# Designing an antibody Fv against Replication protein A3

The target is Replication protein A3 from Brachionus: MSESSAYIRVTGKMLDNYRGQNVCLIGKLNKLAGDQMSFEMTTPDEQQILVKLRAPTREMLSDIVEVYGSVDEKGNIVCMNYTTFEPSMYQNLDMDLYNETIRMAHQLPKHYIKA

The starting Fv is: VH: QVQLQQSGPGLVKPSGTLSLTCAVSGASRIYLLHWSWVRQSPGRGLEWIGGIELEDKKYYSPSLKSRVTMSVDQPKNQFSLHLTSVTAADTAVYYCARQLVRRVYWGQGTLVTVSS VL: DIQLTQSPSSLSVSVGDRVTITCRASQANRYYLAWYQQKPGKAPKLLLYAASKRASGVPSRFSGSGSGTDFTLTISSLQPEDFATYYCQHNGSFWFFGGGTKVEIK

This is the structural model for those sequences.
């Protein structure tokens, strides 16, 4: 018995199309709010995204964050989970390829396996 | 990139109101981002005046709180500072700023002199 | 309210000296603790964030340490361009600045 939530990997520009849905996206941390209940990050496609937390974080967030959550009515992310990565991951990431790969994946039927 | 451009008068009469505006380019949701006003005079060093955080939350320096208001004009992507009942002690260079974890963006600074 | 007390208020030093500046906070979260360098007529420049991490382009001779309420900025070998005033800052919802430390030529 699994309670996994399906999270759709998206770019920052796609978020308006996924309101109310569970998404996964990556970004570079810009700022943790003073009450530690939210943070802002910049996505590989240069969107500034607000991420709302369910509880204050006492952990220092590293520079790179991957967020799993739902898109609210304002286009912000209500976070269920996040993970952090070393900044070198962002140095090595081809941003254009990353964004294009995600866009291409959204154009493919998920249930098709063709021979 | 984020750029901050300040405007407003550099001379204000005693008991008047100091008003400055900071125009922002390179960011699309000004009131969702942390934006602050800082001033500096020779006798006081750097002094934070107040800031705007998420969802238009405003925080004011306790020492200036009774005289300070800030506002956001989202259509113009601008935020403003108003300081009332000014005296010569309010003469300073005023900066708007955006503080991120790894970067701070500063406006160009505005010398405001309080004088008759 | 957070009070930041920097010491010393000024230093008279020579090129090559090791410089240590302290910032004592009444309370602090090290994530919000930053250090700035300021030269006359210029806006402050971010040196360190999260108490110890260097901002982009900041030379490795600048280092920071501390946790809890006591923080230090160290310049391991002072260079001619490092004569300036240094400020600590706590940048949570409210911002607080230390009083500054002027580093001058001996």
């Amino acid at each position: 018995m699994s309670e996994s939530s399906a999270y759709i990997r998206v770019t920052g520009k796609m978020l308006d199309n996924y309101r109310g849905q569970n998404v996964c996206l990556i970004g570079k941390l810009n700022k943790l709010a003073g009450d530690q209940m939210s943070f802002e990050m910049t996505t590989p496609d240069e969107q500034q995204i607000l991420v709302k937390l369910r509880a204050p974080t006492r952990e220092m967030l590293s520079d790179i964050v991957e967020v799993y959550g739902s898109v609210d009515e304002k286009g912000n992310i209500v976070c269920m989970n996040y993970t952090t990565f070393e900044p070198s991951m962002y140095q090595n990431l081809d941003m254009d390829l990353y964004n294009e790969t995600i866009r291409m994946a959204h154009q493919l039927p998920k249930h098709y396996i063709k021979a | 990139q984020v750029q901050l451009q300040q405007s407003g008068p550099g001379l204000v009469k005693p008991s008047g109101t100091l008003s400055l505006t900071c125009a922002v380019s390179g960011a699309s949701r000004i009131y969702l981002l942390h934006w602050s006003w800082v001033r500096q005079s020779p006798g006081r060093g750097l002094e934070w005046i107040g800031g705007i955080e998420l969802e238009d939350k405003k925080y004011y320096s306790p020492s200036l709180k009774s005289r300070v208001t800030m506002s956001v004009d989202q259509p113009k992507n601008q935020f403003s500072l108003h300081l009332t009942s000014v005296t010569a002690a309010d003469t300073a260079v005023y900066y708007c700023a955006r503080q991120l974890v790894r970067r701070v963006y500063w406006g160009q600074g505005t010398l405001v002199t309080v004088s008759s | 309210d957070i009070q930041l007390t920097q010491s010393p208020s000024s230093l008279s030093v020579s090129v090559g000296d090791r410089v240590t500046i302290t910032c004592r906070a009444s309370q602090a979260n090290r994530y919000y603790l930053a250090w700035y360098q300021q030269k006359p007529g210029k806006a402050p420049k971010l040196l360190l964030y999260a108490a110890s991490k260097r901002a982009s382009g900041v030379p490795s001779r600048f280092s920071g340490s501390g946790s809890g309420t006591d923080f230090t900025l160290t310049i391991s070998s002072l260079q001619p361009e490092d004569f300036a005033t240094y400020y600590c800052q706590h940048n949570g919802s409210f911002w607080f600045f230390g009083g500054g430390t002027k580093v001058e030529i001996k």

All structures here are predicted, and every binding verdict is computed from them rather than measured.

## Trial 1: H:R29->E

H:R29, in CDR-H1, hydrogen-bonds to the backbone of K74. (H: and L: mark the heavy and light chains, target residues have no prefix, and each chain is numbered sequentially.) With glutamate here, is binding tighter, looser or the same?

Prediction: Much looser. The model cannot place this variant reliably, so any blame on the reversed charge is a guess. The starting design remains the baseline, our best so far.

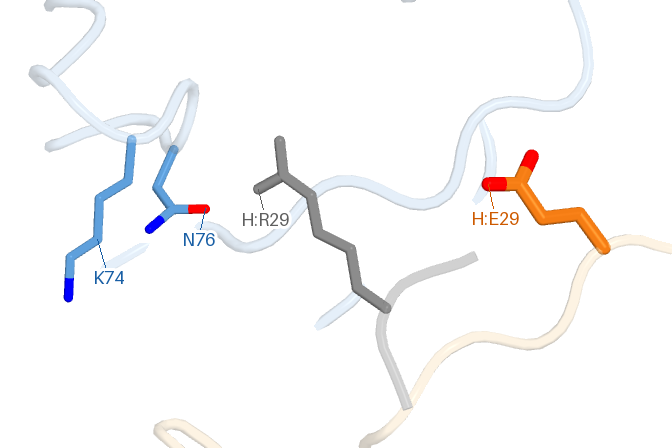
H:R29->E laid onto the earlier pose, with the old side chain gray, the new one orange, and target K74 and N76 blue. Dashes in these pictures mark polar contacts in a single prediction; the text counts only contacts that most of the models share.

## Trial 2: H:L54->P

H:L54, in CDR-H2, rests against L50. Does proline reduce affinity?

Prediction: No, affinity seems to increase. Proline keeps the L50 contact and may stiffen the loop favorably. H:L33 gains Q48, and L:Y31 reaches L61 and the M60 backbone, while H:V101 loses packing against N30 and K31. The mutation joins the baseline.

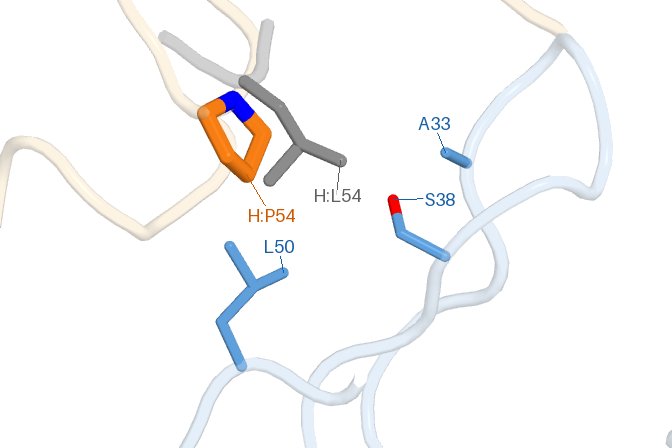
H:L54->P beside target A33, S38 and L50.

## Trial 3: H:V101->T

H:V101, in CDR-H3, pairs backbone to backbone with N30. Is affinity lower or higher with threonine?

Prediction: Higher. The pairing persists, and H:R102 leaves the like-charged K28 and bonds to the L61 backbone, though L:Y32 loses a bond to Q36. Threonine's hydroxyl may suit this polar strand edge. We keep it.

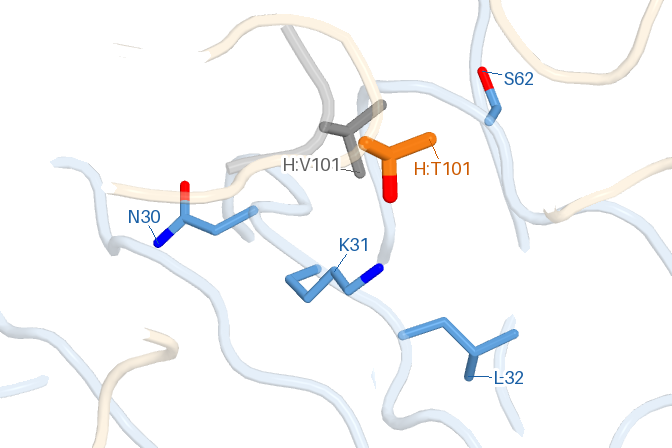
H:V101->T beside target N30, K31 and L32.

## Trial 4: H:L32->I

H:L32, in CDR-H1, only grazes E40, Q48, L50 and N76. What is your verdict on isoleucine: tighter, looser or the same?

Prediction: Tighter. Isoleucine settles against Q48, I49 and L50, and H:R29 gains a hydrogen bond to N76. Branching nearer the backbone probably fits this strand better. This becomes the baseline.

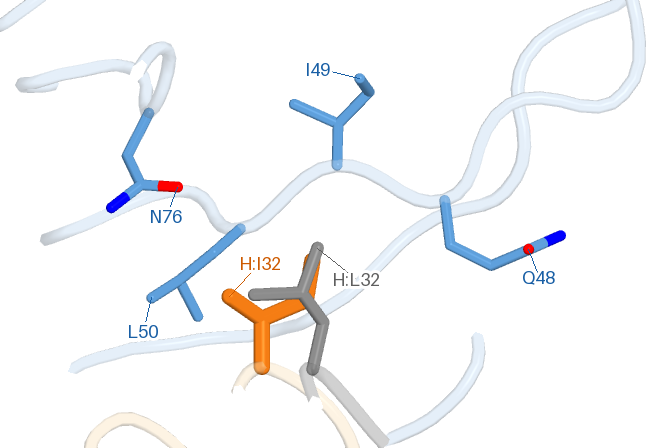
H:L32->I beside target Q48, I49 and L50.

## Trial 5: L:Y31->Q and L:W95->Y

L:Y31, in CDR-L1, lies against target L32 and M60, while L:W95, in CDR-L3, has no consistent partner. Do these mutations together reduce affinity?

Prediction: No, it appears to rise. L:Q31 touches M60 and hydrogen-bonds to its backbone, while L:Y95 both packs against and hydrogen-bonds to K31. Either polar group could help, and the trial cannot separate them. Both carry forward.

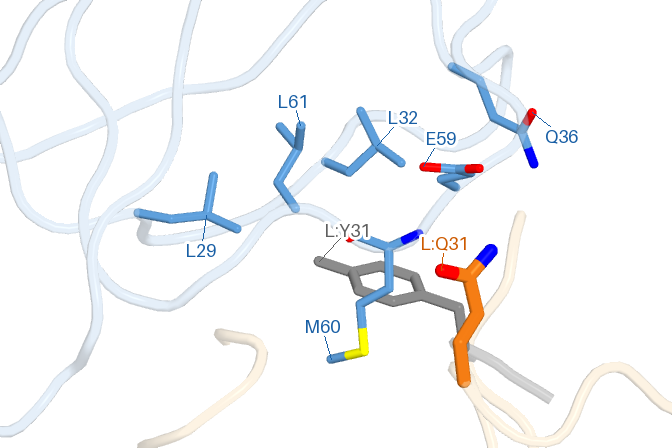
L:Y31->Q beside target L32 and M60.

## Trial 6: H:I32->R and L:K53->L

H:I32 sits against I49 and L50, while L:K53, in CDR-L2, makes no lasting contact. Is affinity lower or higher after both mutations?

Prediction: Lower. Arginine trades that packing for a bond to the Q48 backbone, and L:L53 merely brushes M60. H:R29 gains a salt bridge with D16, but H:H34 loses its packing and backbone bond with E40. Lost hydrophobic contact is a plausible cause, though neither mutation is isolated. Both are dropped.

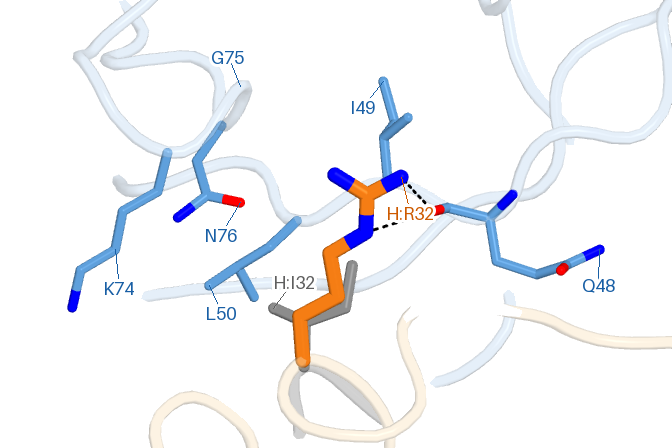
H:I32->R beside target Q48, I49 and L50.

## Trial 7: H:I32->L

Suppose H:I32, still against I49 and L50, returns to leucine. Tighter, looser or the same?

Prediction: Looser. Leucine only skims E40 and N76, and H:E53 loses its bond to the G34 backbone. Both isomers are hydrophobic, so shape likely decides. Isoleucine stays.

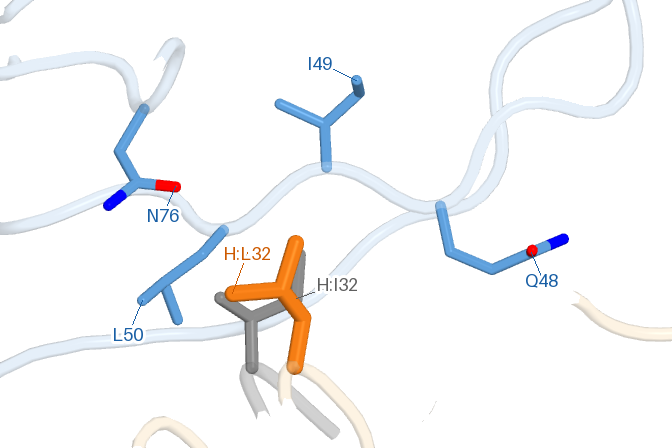
H:I32->L beside target I49, L50 and N76.

## Trial 8: H:L100->P

H:L100, in CDR-H3, leans on N30. Does proline reduce affinity?

Prediction: No, affinity seems steady. Proline also meets N30, suggesting that a compact side chain is enough. The baseline keeps leucine.

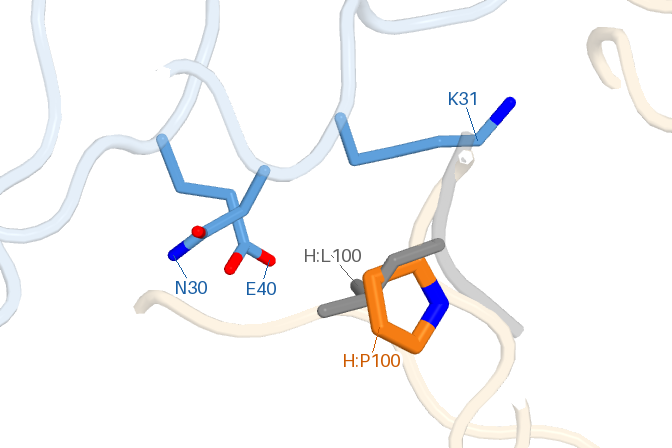
H:L100->P beside target N30, K31 and E40.

## Trial 9: H:T101->V

H:T101 now bonds to the N30 backbone through both its backbone and its side chain. Is affinity lower or higher with valine restored?

Prediction: Lower. Valine keeps the backbone pairing and touches N30, but lacks the hydroxyl, which probably matters. H:H34 also loses contacts with E40, and H:E55 with L50, although H:E53 gains a salt bridge to K31. Threonine stays.

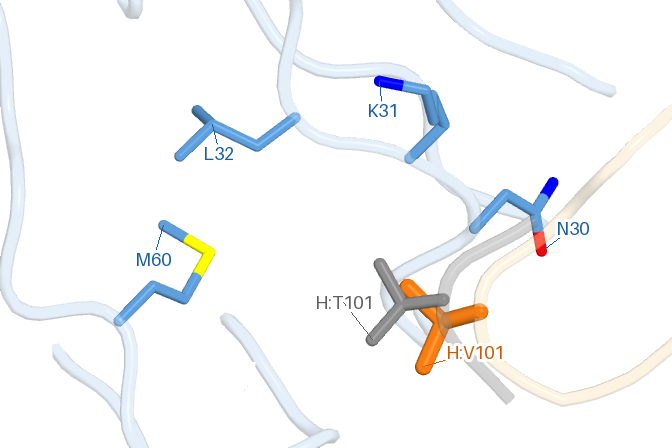
H:T101->V beside target N30, K31 and L32.

## Trial 10: H:L33->V

H:L33, in CDR-H1, contacts E40 and Q48. Your verdict on valine: tighter, looser or the same?

Prediction: Looser. Valine meets K31, A33 and E40, and L:N91 gains packing against K31. However, H:I32 comes off I49 and L50, and H:H34 off K31, so the shorter side chain may reseat the loop. Leucine remains.

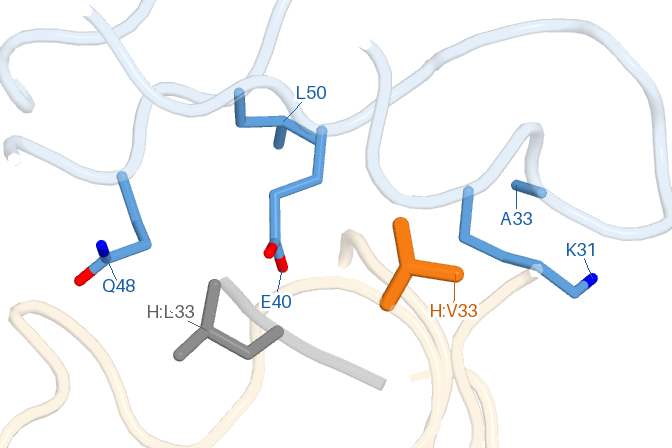
H:L33->V beside target K31, A33, E40 and Q48.

## Trial 11: L:Y95->E

L:Y95 lies against K31 and hydrogen-bonds to it. Does glutamate reduce affinity?

Prediction: No, it looks about the same. A salt bridge to K31 replaces tyrosine's contacts, perhaps an even trade given the cost of taking water away from charges. The baseline stands.

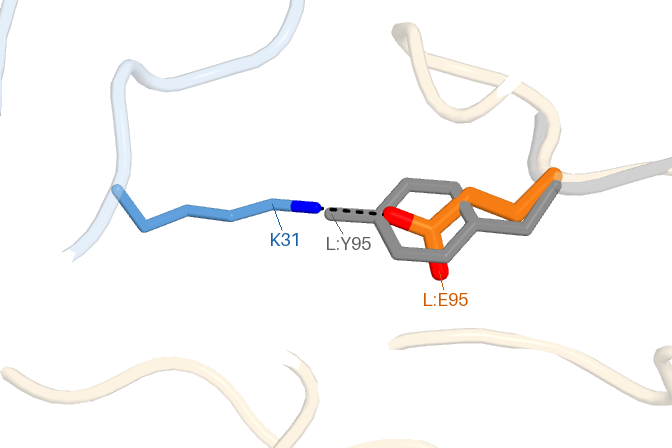
L:Y95->E beside target K31.

## Trial 12: H:R102->K

H:R102, in CDR-H3, rests on D63 and forms a salt bridge with it. Is affinity lower or higher with lysine?

Prediction: Neither; essentially the same. Lysine keeps the bridge without the packing, so charge may be what counts. Arginine is retained.

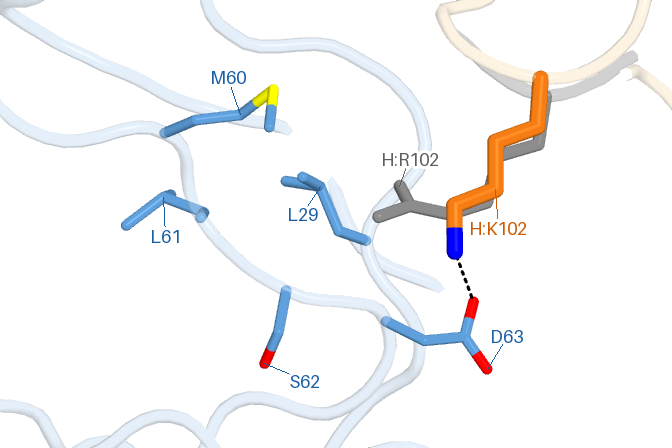
H:R102->K beside target L61, S62 and D63.

## Trial 13: H:L100->F

Consider H:L100 again, lying against N30. Does phenylalanine make binding tighter, looser or the same?

Prediction: Looser. The ring still touches N30, but H:H34 loses its packing and backbone bond with E40. Since leucine and proline both fit, extra bulk may be disturbing nearby contacts. We keep leucine.

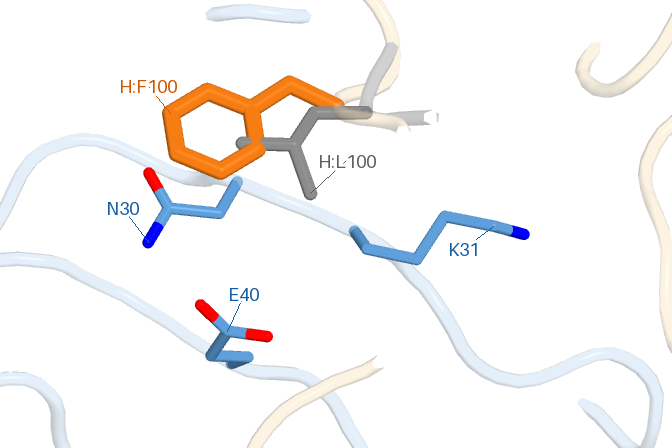
H:L100->F beside target N30, K31 and E40.

## Trial 14: L:S93->T

L:S93, in CDR-L3, makes only glancing contact with G34 and D35. Does threonine reduce affinity?

Prediction: No, affinity seems to hold. Threonine nestles against G34 and bonds to its backbone; the contacts do not explain why this brings no gain. Serine stays.

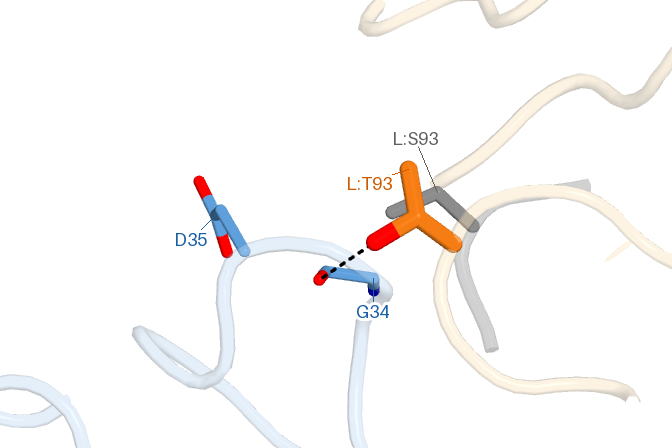
L:S93->T beside target G34 and D35.

## Trial 15: L:Y95->R

L:Y95 still offers K31 packing and a hydrogen bond. Is affinity lower or higher with arginine?

Prediction: Neither; about the same. Arginine puts a like charge near K31, while L:Y32 gains contact with Q36. With either charge tolerated, this position seems permissive. The baseline is unchanged.

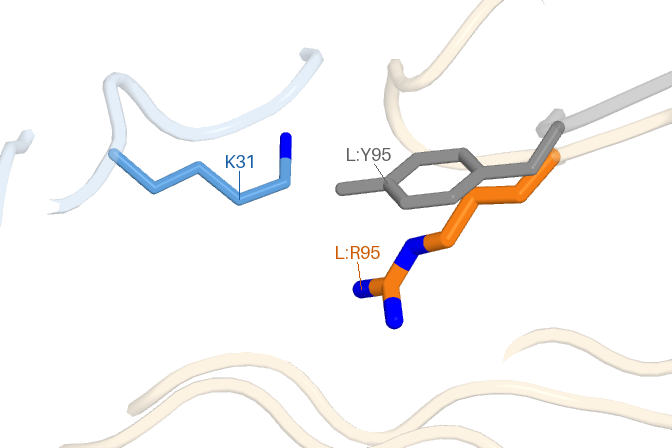
L:Y95->R beside target K31.

## The resulting design

The best design carries H:L32->I, H:L54->P, H:V101->T, L:Y31->Q and L:W95->Y, and is predicted to bind far better than the start.

Its sequence is: VH: QVQLQQSGPGLVKPSGTLSLTCAVSGASRIYILHWSWVRQSPGRGLEWIGGIEPEDKKYYSPSLKSRVTMSVDQPKNQFSLHLTSVTAADTAVYYCARQLTRRVYWGQGTLVTVSS VL: DIQLTQSPSSLSVSVGDRVTITCRASQANRQYLAWYQQKPGKAPKLLLYAASKRASGVPSRFSGSGSGTDFTLTISSLQPEDFATYYCQHNGSFYFFGGGTKVEIK

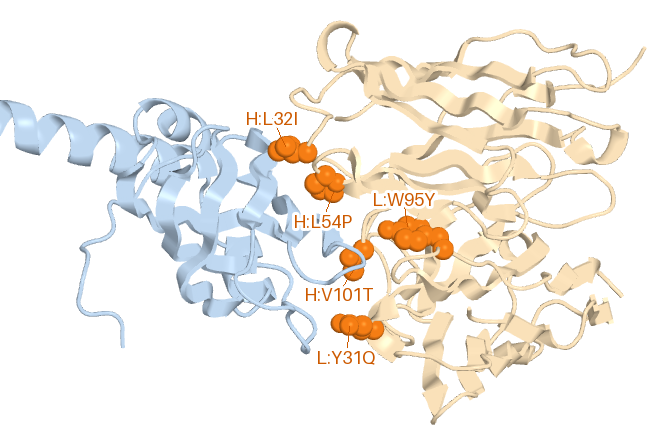
The final complex, with the target pale blue, the binder pale orange and the mutated side chains as orange spheres.

## What does this target want from a binder?

The predictions favor a close fit to the target's strands: isoleucine at H:32 against I49 and L50, leucine at H:33 across E40 and Q48, proline at H:54 on L50, and threonine at H:101 bonding to the N30 backbone. They also favor L:Q31 and L:Y95 as a pair, though L:95 accepts either charge.

Modelled salt bridges complete the interface. H:102 meets D63 as either arginine or lysine. H:R98 pairs with E40, H:K57 with D35, and H:E55 with K52 and K74, although no trial varies these positions.

The predictions argue against glutamate in place of H:R29, leucine and possibly arginine at H:32, valine at H:33 or H:101, and phenylalanine at H:100. They also favor preserving the contacts between H:H34 and E40, whose loss accompanies several drops in predicted affinity.